# Fitting a nanobody to the strands of a STAS domain

How does a binder grip a surface made largely of β-strands, where charged and small polar side chains sit among a few greasy ones? Covering such a site displaces water, so buried polar groups need new partners. Our target is a STAS domain-containing protein from Marinilabiliaceae, and our binder is a nanobody.

Target sequence: MDTAFSVDVKHDKNQSKILISGELIINHICKIRESILDAVDFSNNLDIRITNPSSLDVTFIQLMSSVKKSFENKGKECTIEGMFSEEIHGLISNAGFNNLFKL

Starting nanobody: QVQLQESGGGLVQAGGSLRLSCAASGTTSDIVEMGWYRQAPGKERELVAGITSNGFINYADSVKSRFTISRDNAKNTVYLQMNSLKPEDTAVYYCAALTWSGWSSYYWGQGTQVTVSS

Backbone model:
Amino acid sequence: MDTAFSVDVKHDKNQSKILISGELIINHICKIRESILDAVDFSNNLDIRITNPSSLDVTFIQLMSSVKKSFENKGKECTIEGMFSEEIHGLISNAGFNNLFKL
Amino acid sequence: QVQLQESGGGLVQAGGSLRLSCAASGTTSDIVEMGWYRQAPGKERELVAGITSNGFINYADSVKSRFTISRDNAKNTVYLQMNSLKPEDTAVYYCAALTWSGWSSYYWGQGTQVTVSS
């Protein structure tokens, strides 16, 4: 069965890492959020990498902002990096979120 | 450390097919994603297809119905079957790997030329 998105997790000694891909849009945002929340451990810093999403909208950007803020509120770092198509890169840049993603 | 070796490129007429292979060696158990990117002259490198260690597959829209990525875990090799080739598919095709430990950047192969004549 094909899924619309993927969330892959690795917990290292002092760092958690999450790889996210797929359709990162309002249609799936609740399940994406649940997958991230099930995976995170606020006792460690978090690295999120988003690889080549086929689509991405503002709800995903808001989710990433919320996750980053939640870690910072607990004194932890959350770094978010993305590899995006020109179209999605433009969407993020035009919406003013370059600083949230380490483009 | 991961090393990537591509093969299978060449010259083909429009409408033809090619199959690319990328063999990974080194610390291959650390790989979380492998895939294919391409770069045409004067253009930026772009995604063609990727596959995660858990089997999630992603394609660029321009190739989705024509290209198929697959993986042979026993050989640590990914394949790209390219059907219905068009002149605009002409590019250097690169294999890429992302590892958990080398998280911040992709490992890249040397590239293999694919040329599609009209």

Numbering is sequential along each chain and follows no antibody scheme. All structures here are computed, and every effect on binding is a prediction from a model's assessment of the interface, not a measurement.

At the start, the binder's CDR2 meets the target around Ser6, Asp8 and Ser21, its CDR3 reaches Lys17 and Arg49, and its framework touches the target's Asn52 and Met83.

## 1. What does T52R + S101E + G102P do to the starting design?

It is predicted to boost binding, and becomes the running best. In CDR2, Thr52 only grazes the target's Asp8 and Leu19. Arginine forms a salt bridge with Asp8, packs against Leu19 and hydrogen-bonds to the target's Ser6 and Ser21.

In CDR3, Glu101 turns a faint contact with the target's Lys17 into a salt bridge, though it lies near the like-charged Asp12. Pro102, like the glycine before it, makes no lasting contact. The binder's Asp30 also pairs with the target's Lys10. Charge pairing plausibly helps, but no single mutation can take the credit.

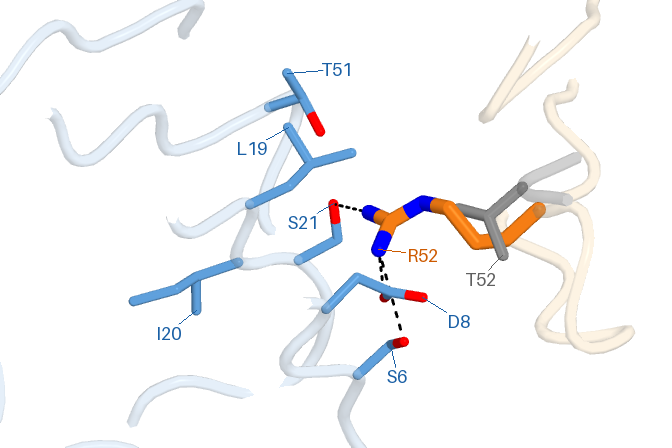
T52R beside the target's Ser6, Asp8, Leu19 and Ser21, with the old side chain gray, the new one orange and target residues blue. These views use one predicted model apiece and draw its polar contacts as dashes; the discussion ignores those that don't recur across predictions.

## 2. How does E33H fare?

It ranks worse, so Glu33 stays. This CDR1 glutamate only brushes the target's Leu19 and Thr51, and histidine makes no steady contact. The binder's Arg52 loses its hydrogen bond to the target's Ser6, so the effect may be indirect.

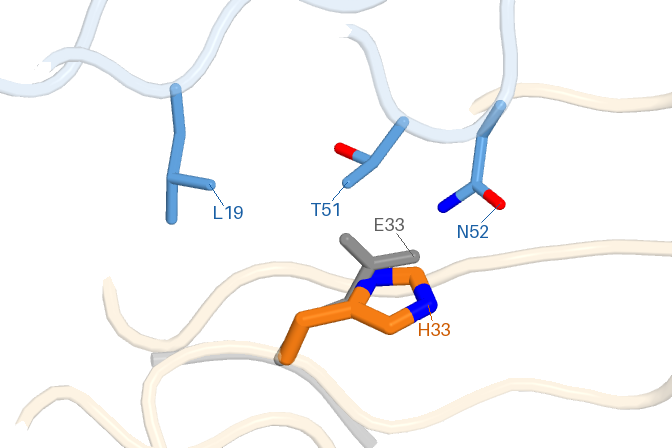
E33H near the target's Leu19, Thr51 and Asn52.

## 3. What comes of V32T + F56Y + L98N?

A far poorer predicted binder results, and all three mutations are dropped. Thr32 in CDR1 keeps valine's contact with the target's Leu19, but Asn98 in CDR3 loses leucine's. In CDR2, Phe56 covers the target's Thr3 through Ser6, plus Ser21 and Gly22. Tyrosine gains a hydrogen bond to the Gly22 backbone but leaves Thr3 through Phe5. Lost packing probably outweighs the new bond.

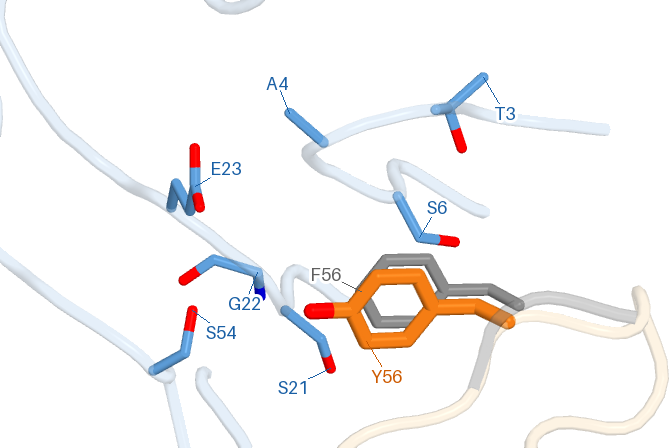
F56Y among the target's Thr3, Ala4, Ser6, Ser21 and Gly22.

## 4. What happens with E33D + R52N + S104D?

The design ranks far worse and is set aside. Asp33 gains contacts with the target's Thr51 and Asn52. However, the binder's new Asn52 keeps only arginine's bond to Ser21, giving up Ser6, Asp8 and Leu19. In CDR3, Asp104 loses serine's backbone hydrogen bond to the target's Arg49 and forms no salt bridge in return. Opposite charges evidently need suitable geometry too.

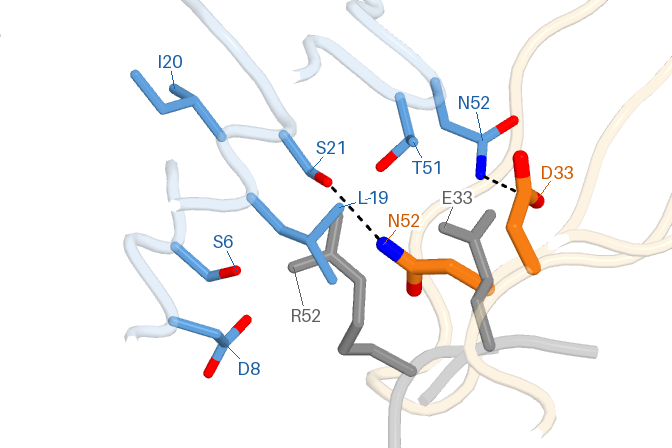
R52N and E33D with the target's Asp8, Leu19, Ser21, Thr51 and Asn52.

## 5. What is the effect of F56Q?

This mutation is predicted to diminish binding sharply, so Phe56 stays. Glutamine retains only the target's Ser6 from the ring's footprint, and CDR3 loses backbone hydrogen bonds to the target's Lys17 and Arg49. A flexible amide seems a poor substitute for a flat face.

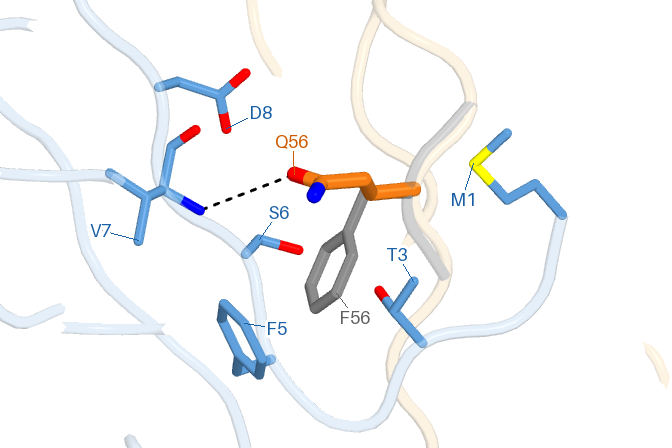
F56Q near the target's Thr3, Phe5 and Ser6, with the old binder laid onto the new pose.

## 6. Where does F56L + W103S + Y106M lead?

It ranks far worse, docks differently and is discarded. Leu56 has no stable contact. CDR3's Trp103 lies across the target's Lys17, Leu19, Asp47 and Arg49, whereas serine merely skims the target's Lys102. Met106 preserves tyrosine's packing on the target's Met83. Removing the rings at 56 and 103 together may leave too little to hold the orientation.

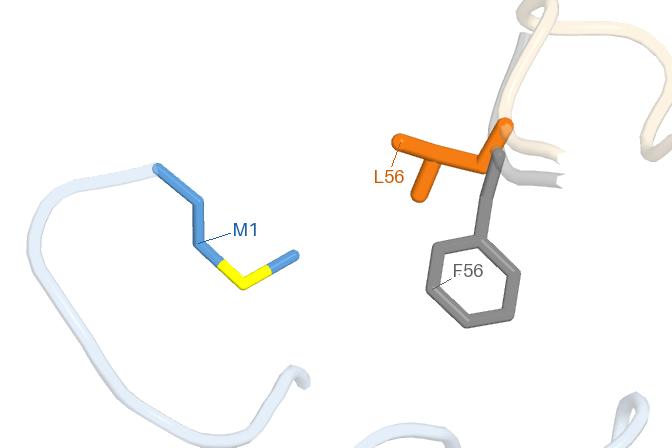
F56L and the target's Met1, with the old binder laid onto the new pose.

## 7. What about R52S?

Predicted binding falls steeply, and Arg52 is retained. Serine loses the target's Ser6, Asp8, Leu19 and Ser21, and rests against the target's Asn52 as the pose shifts. The salt bridge from the binder's Asp30 also disappears. This isolated mutation suggests that position 52 needs reach.

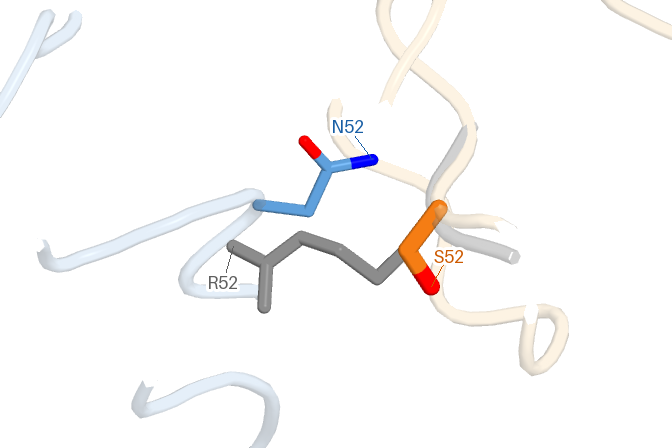
R52S beside the target's Asn52, with the old binder laid onto the new pose.

## 8. How does N54S + N58D + W100Y compare?

It ranks far below the running best, which stands. Beforehand, CDR2's Asn54 hydrogen-bonds to the target's Ser6 and Asp8, and Asn58 to the backbone of the target's Asn52. CDR3's Trp100 covers the target's Asp8, Val9, Lys10, Lys17 and Leu19. The variant has no reliable placement, so its contacts cannot tell us which mutation matters.

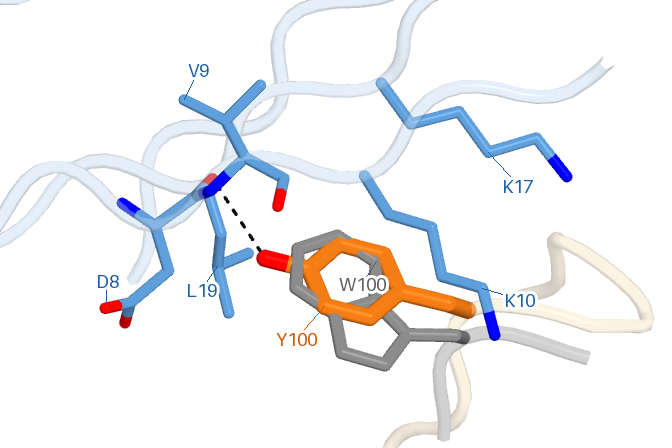
W100Y with the target's Asp8, Val9, Lys10, Lys17 and Leu19.

## 9. What does F56H change?

It gives a poorer predicted binder and is not kept, though the drop is milder than with glutamine. Histidine still packs against the target's Phe5 and Ser6 but loses Thr3, Ala4, Ser21 and Gly22. Its smaller, more polar ring appears to do only part of phenylalanine's job.

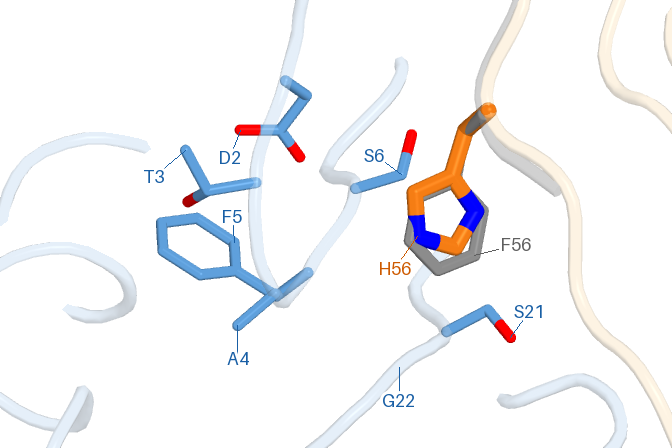
F56H near the target's Thr3 through Ser6, Ser21 and Gly22.

## 10. What follows from W100D?

The design ranks far worse, with no dependable pose, so Trp100 stays. Aspartate might pair with the target's Lys10 or Lys17, but it also brings negative charge toward Asp8. More fundamentally, it probably cannot replace an indole lying against Val9, Leu19 and the lysines' hydrocarbon stems.

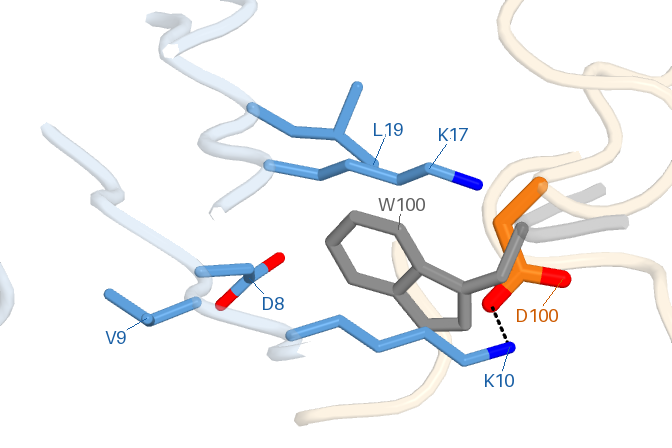
W100D with the target's Asp8, Lys10, Lys17 and Leu19.

## 11. How does N54L + F56L + W100Y turn out?

It is predicted to diminish binding greatly and is rejected. Leu54 cannot make asparagine's side-chain hydrogen bonds to the target's Ser6 and Asp8, Leu56 lacks a flat face, and Tyr100 is smaller than tryptophan. With no trustworthy pose, these remain possible explanations only.

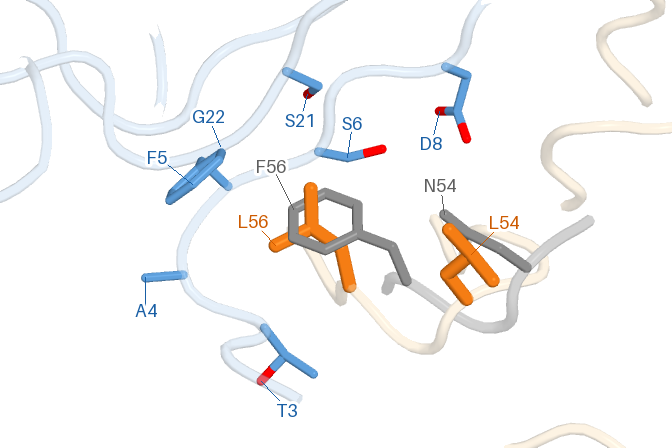
F56L and N54L near the target's Phe5, Ser6, Asp8 and Ser21.

## 12. What do we get from R52N + N58H + S104T?

We get a much poorer predicted binder, and the running best is unchanged. The binder's Asn52 hydrogen-bonds to the target's Ser6 and Asp8 but loses the salt bridge, Ser21 and Leu19. His58 loses the bond to the backbone of the target's Asn52, while Thr104 keeps the one to Arg49. Both CDR3 tryptophans also leave Leu19, and uncovering that leucine may contribute.

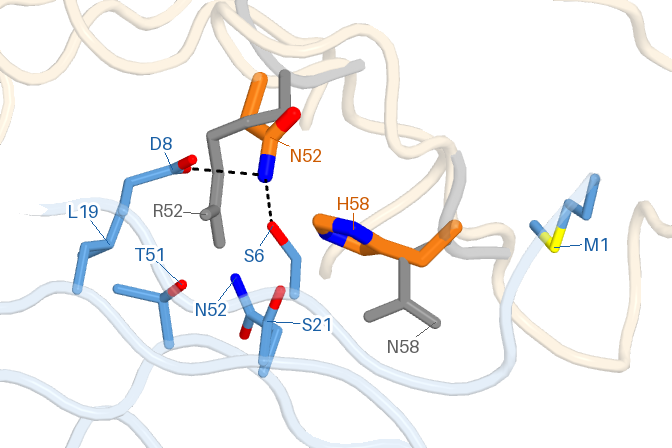
R52N and N58H with the target's Ser6, Asp8, Leu19 and Asn52.

## 13. Where does F56V rank?

It ranks far worse, yields no convincing pose and is dropped. Valine is hydrophobic but short and branched, and presumably cannot span the target from Thr3 to Gly22. Greasiness alone seems insufficient here.

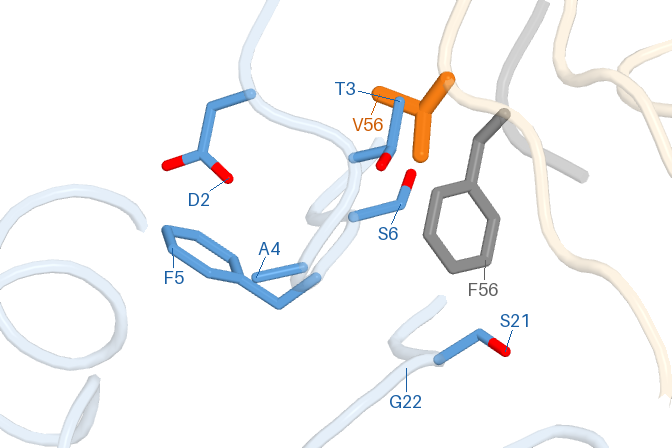
F56V near the target's Thr3, Phe5, Ser6 and Gly22.

## 14. What does W100E + E101D + W103Q bring?

Predicted binding drops heavily, and none of these mutations is kept. Both CDR3 indoles give way to flexible polar chains, and the acid paired with the target's Lys17 is shortened. The model cannot place this variant with confidence, but lost aromatic surface is a likely cause.

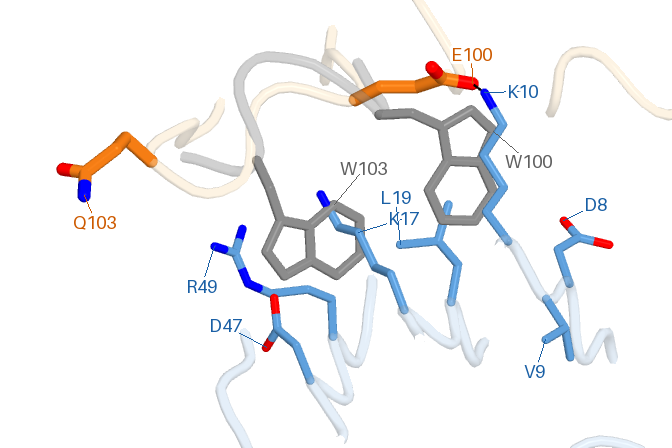
W100E and W103Q with the target's Lys10, Lys17, Leu19 and Arg49.

## 15. And R52Y?

This is a better predicted binder, and it becomes the running best. Tyrosine gives up the target's Ser6 and the Asp8 salt bridge, but packs against Leu19 and Ser21 and hydrogen-bonds to Ser21 and Thr51. It comes out ahead even though the binder's Asn54 loses its bond to Asp8 and Trp103 its backbone bond to Arg49. Positive charge is therefore dispensable here, and what arginine and tyrosine seem to share is enough length to combine packing with hydrogen bonding.

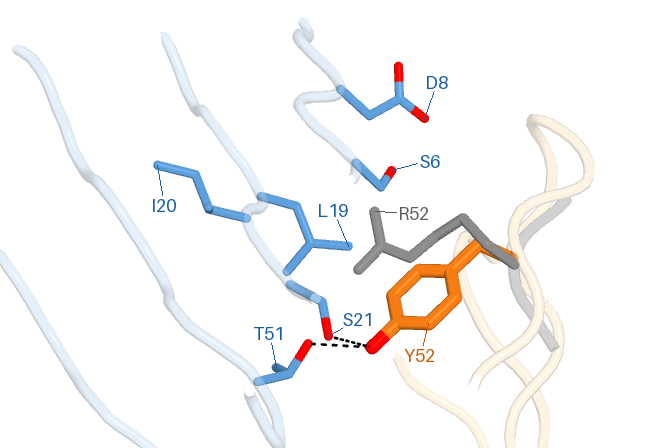
R52Y with the target's Asp8, Leu19, Ser21 and Thr51.

## 16. What is the result of V32M + W100Y + W103D?

It ranks far worse than the Tyr52 design, which stays. Val32, Trp100 and Trp103 all rest on the target's Leu19, and the mutations lengthen the first, shrink the second and make the third a small acid. That may disrupt their shared packing, although no credible pose emerges to show it.

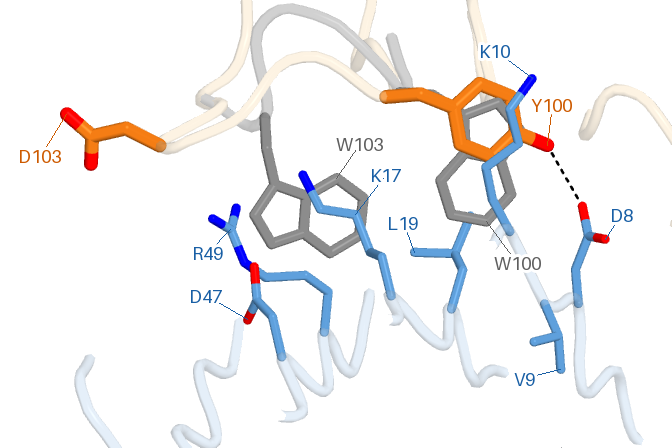
W100Y and W103D with the target's Lys17, Leu19, Asp47 and Arg49.

## 17. How does Y52N + F56G + S105Y perform?

The combination is predicted to diminish binding severely and is not adopted. It removes both CDR2 rings that meet the target's Ser21, and adds one at CDR3 position 105, where serine has no regular contact. The pose is too uncertain to interpret, but the result fits the earlier steps at 52 and 56.

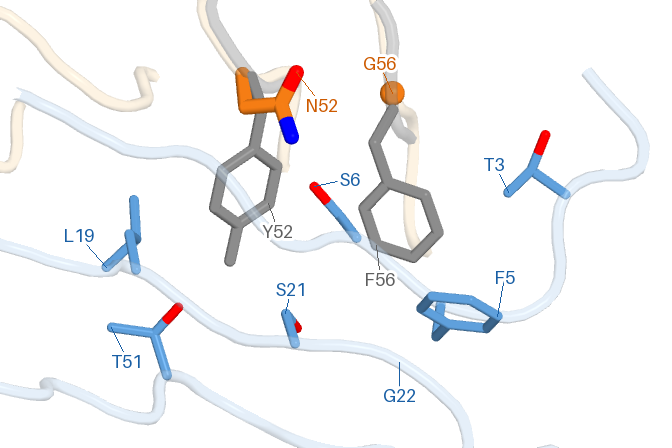
F56G and Y52N near the target's Phe5, Leu19 and Ser21, with the variant laid onto the earlier design's pose.

## What does this target want from a binder?

The best design overall comes from step 15 and carries T52Y + S101E + G102P. It ranks better than the start, with moderate confidence in its predicted interface.

Final nanobody: QVQLQESGGGLVQAGGSLRLSCAASGTTSDIVEMGWYRQAPGKERELVAGIYSNGFINYADSVKSRFTISRDNAKNTVYLQMNSLKPEDTAVYYCAALTWEPWSSYYWGQGTQVTVSS

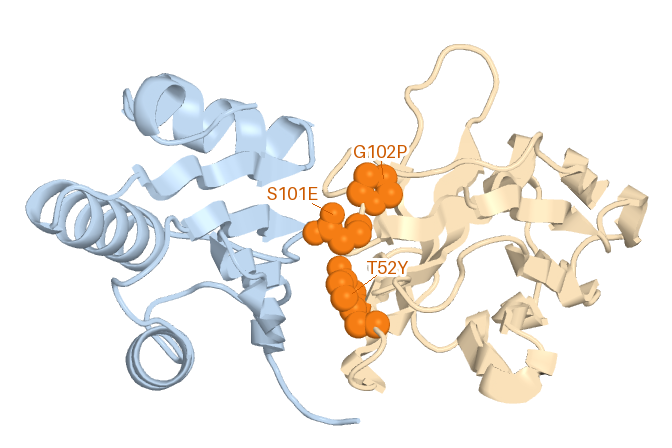
The final complex, with the target pale blue, the binder pale orange and side chains that differ from the start as orange spheres.

The predictions favor broad aromatic side chains laid across the target's strands. Binder position 52 does best with tyrosine, which packs on the target's Leu19 and bonds to Ser21 and Thr51. Position 56 prefers phenylalanine against the target's N-terminal stretch and Gly22. Position 100 favors tryptophan over the target's Asp8 through Lys10, Lys17 and Leu19. Trp103 appears to play a similar role beside the target's Arg49, though it is never changed alone.

Around these rings, the favored design keeps Val32 and Leu98 on the target's Leu19, Asn54 and Asn58 as hydrogen-bond partners, and Asp30 and Glu101 paired with the target's lysines. None of these is tested in isolation. The predictions argue against short side chains at 52, small or polar replacements at 56, histidine at 33, and trading Trp100 for an acid merely because lysines lie nearby.